# Nanobody variants against a DUF370 protein

The target was a DUF370 domain-containing protein from Heyndrickxia.

Target sequence: MYLHVGEDVMVRADEIIAIIDKGSVNQSVIMQEFFQSKKKGMINLSKGKFKSLVITDHQHYLSPLSSSTLLKRLN

Starting nanobody, numbered sequentially along the chain: QLQLVESGGGLVQAGGSMRLSCAASGFDEDDGMGWHRQAPGKQRELVAKIWLGITNYDDSVKGRFTISRDNTKNTVYLQMNSLKVEDTAVYYCAADVITIYSDTDYWGQGTQVTVSS

Here is the predicted structure of the unmutated complex.
């Protein structure tokens, strides 16, 4: 099962760890740990402001789609 | 156009305080921002960074330095207290702008901080 997260990018649903609303980033332990790490690697898929973050096992995305939109697509 | 301009550096006595400013033209609240420093003969090292309300500090400055951001002025600050001679370095403002499929870092020209004993 693949989830379209913006542009032409498809992500395997079983690799998704979290879908985080942009407004909730500072309350997210996952994002706090990511920011404290030395790793780079968020891919921005929005042409304007992003609305959500998709966290996977090995790549993170900034999506122009809302977290609610992405979660509905997983159903 | 994207531009980072540091100010506020200079000479200070050990134990003193200093505030650095970084005018971050063209960047917005979604961009990661930070301060790095490079002492003579050493590699550039992260001092502090801030992104979407999350901060991170190098262990050597925790409790002494505070990064903050005023999004209405597009300005990032580094408040440095209890300065030590080993804090002497050129301090650089940096931005971590994420582009499609890659990260891109931006750097200012640097401002000298000298801590005398």

All structures and outcomes here came from comparing computed models, and none was measured.

## 1. I54F+D103F

Benchmarked against the starting design, the I54F+D103F variant ranked lower for predicted binding. Binder I54, in CDR2, had nestled against V25, N26, M31, Q32 and F35 on the target's helices, while D103, in CDR3, only grazed target M42. The variant could not be placed reliably on the target. An aromatic ring may have been too bulky at position 54, but the effects of the two edits could not be separated.

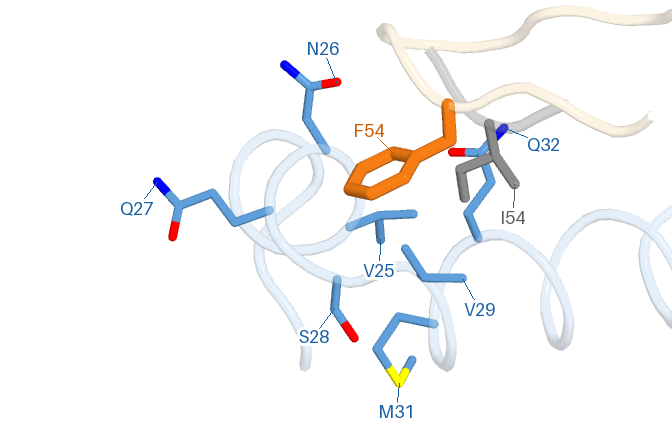
Binder edit I54F, with the old side chain in gray, the new one in orange and target residues, including V25, N26, M31 and Q32, in blue. These views use one predicted model apiece and draw its polar contacts as dashes; the text counts only contacts that most of the models share.

## 2. D28S

D28S yielded a binder predicted to grip the target less firmly than the working design, which was still the starting sequence. Binder D28, in CDR1, had formed a salt bridge with target K49. Serine carries no charge, and the variant's position on the target was uncertain. In this background, the charge pair may have helped to anchor CDR1.

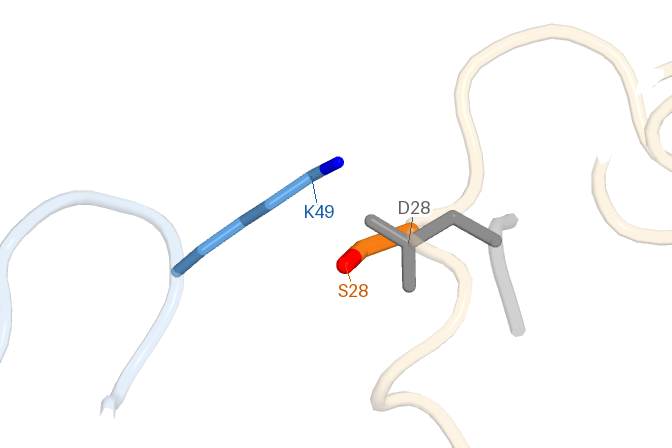
Binder edit D28S beside target K49.

## 3. L52S

In predicted binding, the L52S variant was impaired. Binder L52, in CDR2, had rested against V25 on a target helix, a pairing of two nonpolar side chains. No dependable arrangement emerged for the variant, but a short, polar serine would plausibly cover that valine less well.

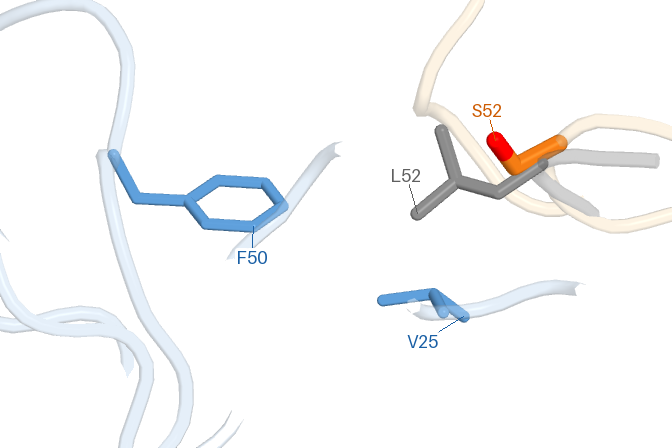
Binder edit L52S near target V25 and F50, with the variant laid onto the earlier design's pose.

## 4. L52H

Set against the working design, the L52H variant ranked lower for predicted binding. Histidine is closer to leucine in size than serine is, but it is flat and polar, and this complex was also modelled without confidence. Together, the two edits suggested that the contact with target V25 called for aliphatic character as well as bulk.

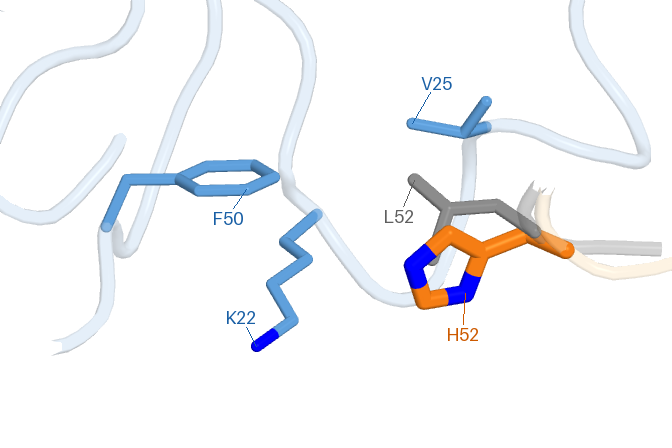
Binder edit L52H near target K22, V25 and F50, with the variant superimposed on the earlier design's pose.

## 5. I98S

I98S gave a binder expected to hold the target less firmly than the working design. Binder I98, in CDR3, had leaned on N44 in a target loop. The variant had no trustworthy placement, so its contacts could not be read. Losing isoleucine's branched hydrocarbon surface probably left CDR3 with less to press against the target.

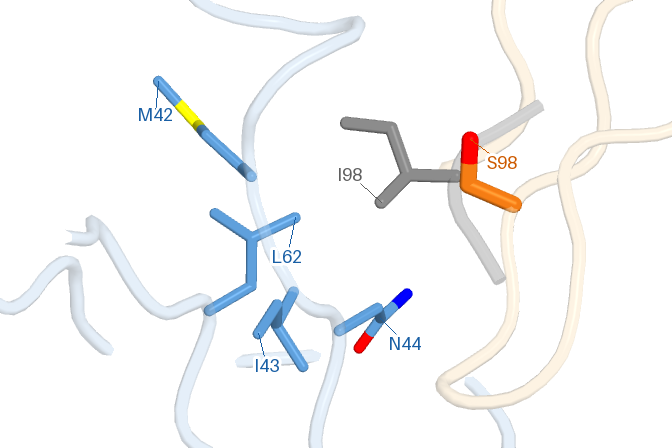
Binder edit I98S with target M42, I43, N44 and L62.

## 6. K49V

Modelled binding was impaired in the K49V variant. The binder's K49, in CDR2, had lain against target F35 and hydrogen-bonded to its backbone. Lysine can do both because it carries an amine at the end of a long hydrocarbon stem. Valine has neither the reach nor the donor, which may explain why no clear binding mode emerged.

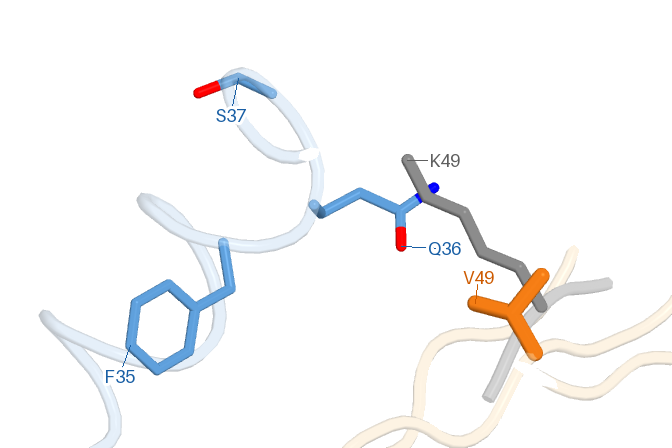
Binder edit K49V with target F35, Q36 and S37.

## 7. D30E

Compared with the working design, the D30E variant ranked lower for computed binding. Binder D30, in CDR1, had formed salt bridges with target K22 and K49 and touched target F50. Glutamate kept the charge but added a methylene group, and the variant's placement became uncertain. The position of the carboxylate therefore seemed to matter.

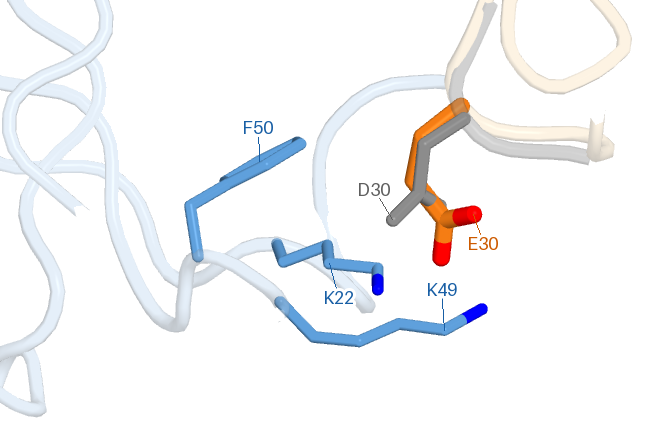
Binder edit D30E near target K22, K49 and F50, with the variant laid onto the earlier design's pose.

## 8. N56Y+I100R

N56Y+I100R yielded a binder predicted to grip the target more firmly, and it became the working design. In CDR2, binder Y56 met target F35 and Q36 as asparagine had, but offered a broader, aromatic surface. In CDR3, I100 had only brushed target E7 and N44, whereas R100 made a main-chain hydrogen bond with the backbone of target M42. Either the ring or a reseated CDR3 could have helped, and neither edit was tested alone.

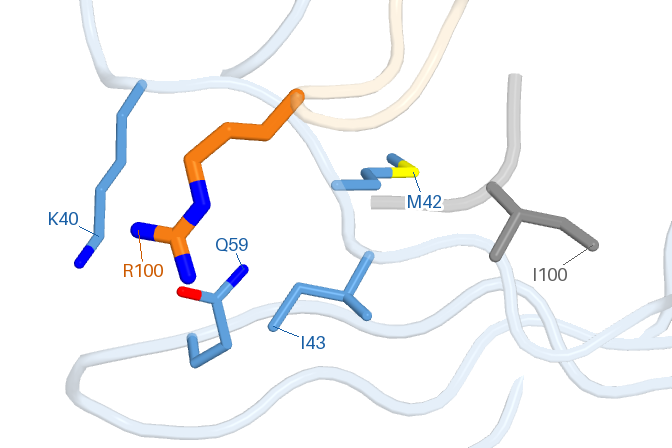
Binder edit I100R near target K40, M42, I43 and Q59, with the old binder laid onto the new pose.

## 9. I54Y

In predicted binding, the I54Y variant was severely impaired. Binder I54 had fitted among target V25, N26, M31, Q32 and F35, and with tyrosine the complex could not be modelled reliably. This time the position was edited alone, which strengthened the inference that the helical patch accommodated a large, rigid ring poorly.

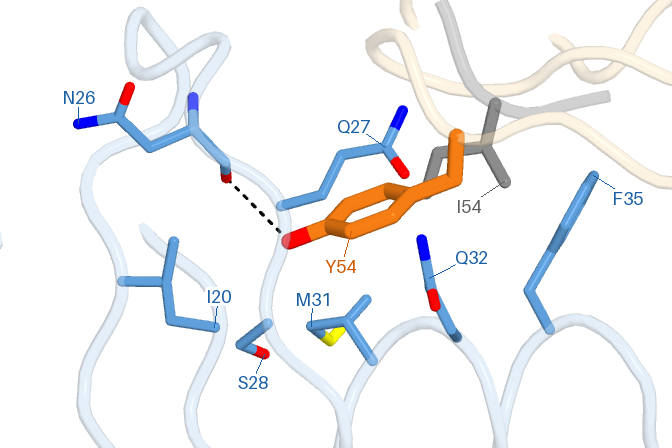
Binder edit I54Y among target residues including N26, M31, Q32 and F35.

## 10. D28S

Benchmarked against the working design, now carrying N56Y+I100R, the D28S variant ranked higher for predicted binding and was carried forward. Binder S28 gave up the salt bridge and only skimmed target K49, but neighbouring binder E29 took over the pairing. In CDR3, I98 and T99 gained backbone hydrogen bonds with target N44.

The same edit had been unfavorable in variant 2. Its value apparently depended on whether the rest of the binder could settle into these compensating contacts.

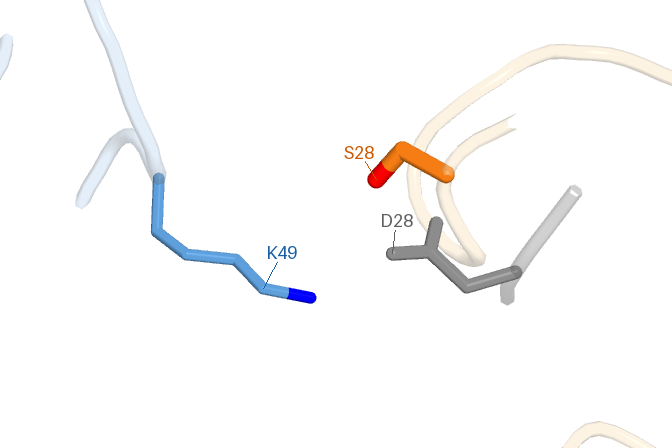
Binder edit D28S next to target K49.

## 11. I98S

I98S produced a binder expected to grip far less firmly than the new working design. Binder I98 had by now settled against the nonpolar target residues M42 and L62, with a backbone hydrogen bond to N44. Serine made only glancing contact with M42 and N44. Binder T99 also lost its backbone bond with target N44, and R100 its contact with target L45, suggesting that isoleucine had held this whole stretch of CDR3 in place.

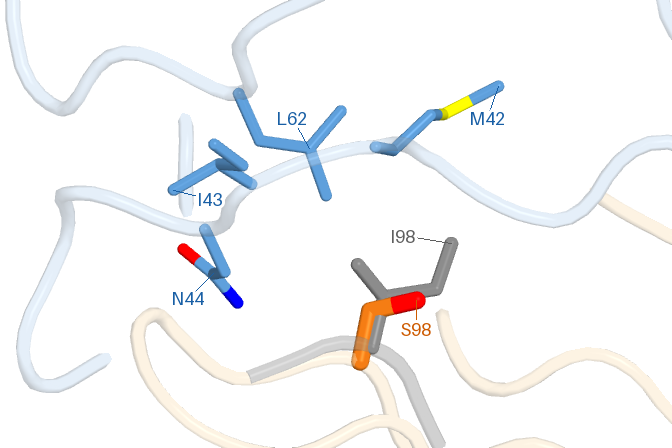
Binder edit I98S beside target M42, I43, N44 and L62.

## 12. I54W+R100N

Computed binding was severely impaired in the I54W+R100N variant, which had no reliable placement. Binder I54 had occupied the target's helical patch. In the working design, binder R100 formed salt bridges with target E7 and D8, lay along L45 and shared a backbone hydrogen bond with N44. Tryptophan may have crowded the patch, and asparagine lacked arginine's charge and reach, but the loss could not be assigned to either edit.

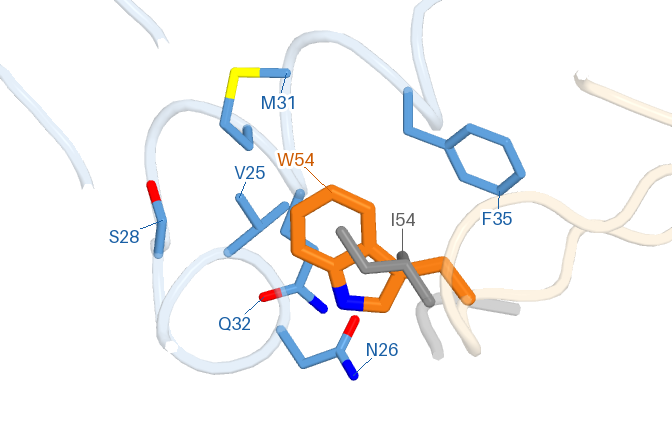
Binder edit I54W among target residues including V25, N26, M31, Q32 and F35.

## 13. T99V

Against the working design, the T99V variant ranked lower for predicted binding. Binder T99, in CDR3, had paired its backbone with that of target N44, whereas V99 merely grazed target M42. Binder E29, L52 and I98 lost contacts with target K49, F50 and M42, respectively, although W51 gained one with target V25. Valine replaces threonine's hydroxyl with a methyl group and keeps the same backbone atoms, so the effect probably arose through a shift in the loop.

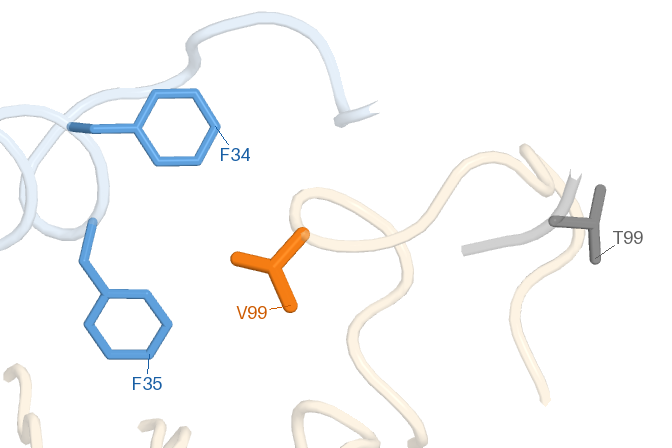
Binder edit T99V with target F34 and F35, with the old binder superimposed on the new pose.

## 14. R100Y

R100Y yielded a binder predicted to hold the target less firmly than the working design. Binder Y100 kept the backbone bond with target N44 and lay against E7 and L45, but the salt bridges to E7 and D8 were gone. In this setting, the neutral ring apparently did not make up for the lost attraction to the acidic loop.

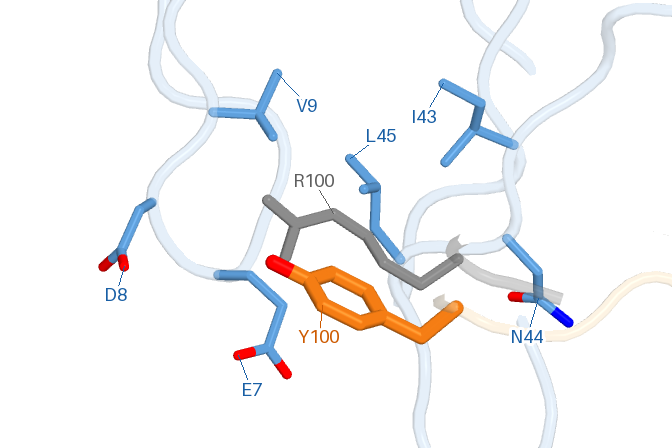
Binder edit R100Y with target residues including E7, D8, N44 and L45.

## 15. S28Q+W51Y

In modelled binding, the S28Q+W51Y variant was greatly impaired, and its position on the target was unresolved. Binder S28 had scarcely reached target K49, whereas W51, in CDR2, had pressed against target M31, F35 and M42. A smaller, more polar tyrosine might have covered that hydrophobic surface poorly, though a contribution from S28Q could not be excluded.

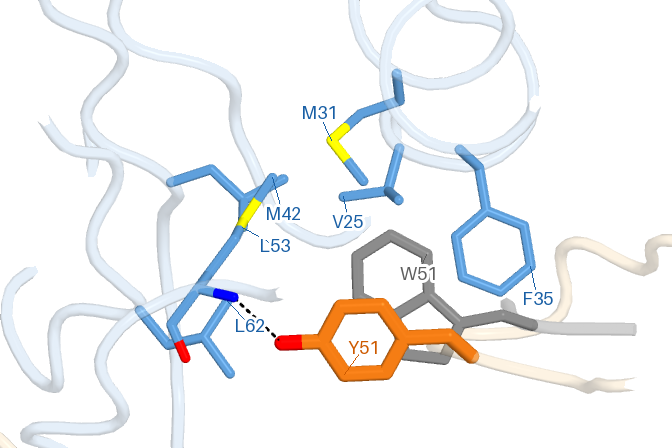
Binder edit W51Y among target residues including M31, F35, M42 and L62.

## 16. S102G

Benchmarked against the working design, the S102G variant ranked higher for predicted binding and was carried forward. Binder S102, in CDR3, had made no consistent target contact, and G102 only brushed target M42 and I43. Elsewhere, binder framework residue L46 gained contact with target K38, I98 with target N44 and R100 with target E7, while D103 lost its salt bridge to target K40. Glycine permits backbone angles that other residues resist, so it may have let the loop settle more closely.

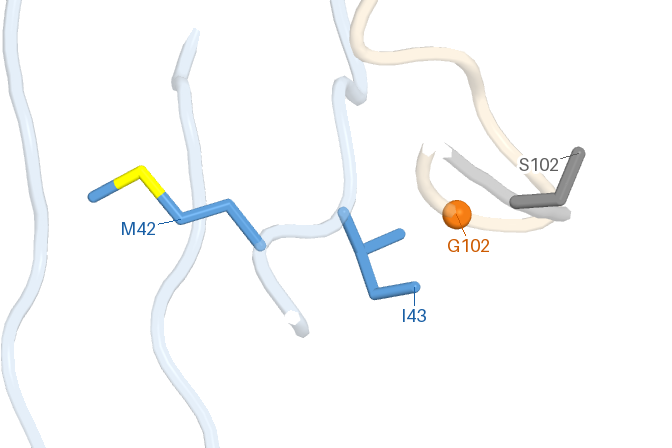
Binder edit S102G near target M42 and I43.

## 17. D103E

D103E gave a binder expected to grip about as firmly as the working design, and the edit was not kept. Binder D103 had rested on target K40. The longer glutamate retained that contact, reached target M42 and hydrogen-bonded to the backbone of G41 and M42. These added contacts did not explain the level outcome.

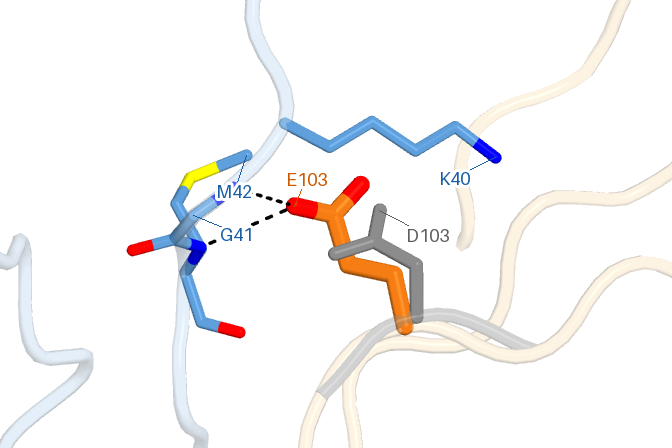
Binder edit D103E with target K40, G41 and M42.

## 18. I54L

Predicted binding was improved in the I54L variant, which became the working design. Binder L54 touched the same target residues as isoleucine had: V25, N26, M31, Q32 and F35. The contacts alone therefore did not account for the gain. Leucine has the same size but branches farther from the backbone, which may have suited a patch where every variant with an aromatic ring had fared worse.

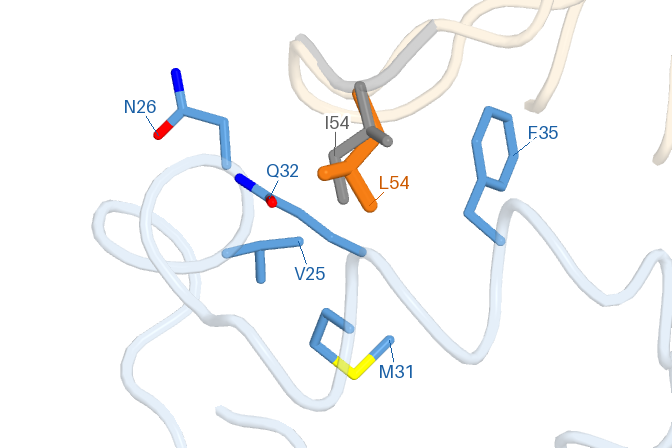
Binder edit I54L among target V25, N26, M31, Q32 and F35.

## 19. R100Y

Compared with the working design, the R100Y variant ranked about equally for predicted binding, and arginine stayed. Binder Y100 again lost the salt bridges to target E7 and D8 while keeping contact with E7 and L45 and the backbone bond with N44. Unlike in variant 14, it also hydrogen-bonded to target D8, which may have offset the missing charge.

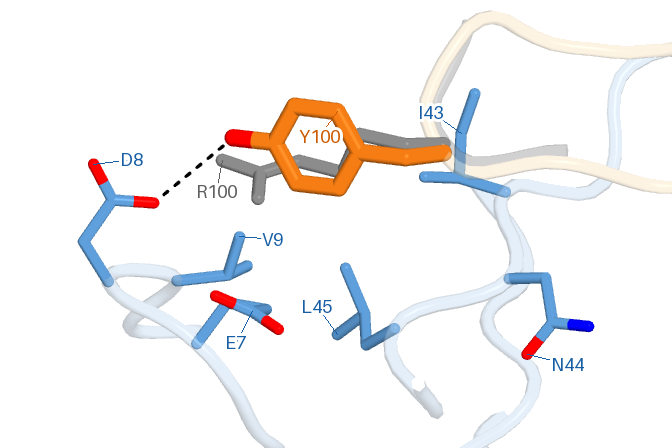
Binder edit R100Y beside target residues including E7, D8, N44 and L45.

## The final design and what the predictions favor

The best design overall carried D28S+I54L+N56Y+I100R+S102G. It ranked far above the start for predicted binding, and its interface was modelled with confidence.

Final sequence: QLQLVESGGGLVQAGGSMRLSCAASGFSEDDGMGWHRQAPGKQRELVAKIWLGLTYYDDSVKGRFTISRDNTKNTVYLQMNSLKVEDTAVYYCAADVITRYGDTDYWGQGTQVTVSS

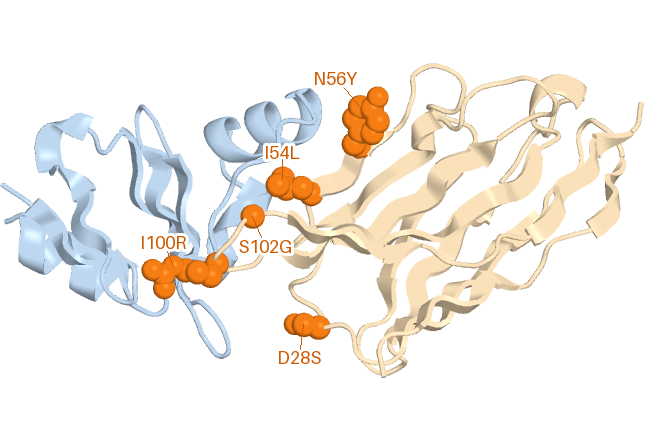
The whole final complex, with the target in pale blue, the binder in pale orange and the side chains that differ from the start as orange spheres.

Against the target's helices, the predictions favor a largely hydrophobic CDR2: tryptophan at binder position 51 and leucine at 52 and 54. Binder K49 supplies a long hydrogen-bond donor for the backbone of target F35. Binder Y56 covers target F35, Q36 and K38, although its benefit was seen only together with I100R.

Along the target loop from M42 to L45, they favor a CDR3 with hydrophobic I98 as an anchor, T99 and residue 100 pairing their backbones with target N44, and a flexible glycine at 102. Arginine at 100 complements target E7 and D8, and tyrosine matched it in only one background.

Acidic binder residues meet the target's lysines: E29 pairs with K49, D30 with K22 and D105 with K40, though E29 and D105 were never edited. Serine at binder position 28 was favored only once N56Y+I100R was present, and position 103 accepted either aspartate or glutamate.

The predictions argue against aromatic rings at binder position 54, serine or histidine at 52, serine at 98, valine at 49 or 99, and a longer acid at 30. Tyrosine at 51 is also suspect, though it was tested only alongside another edit.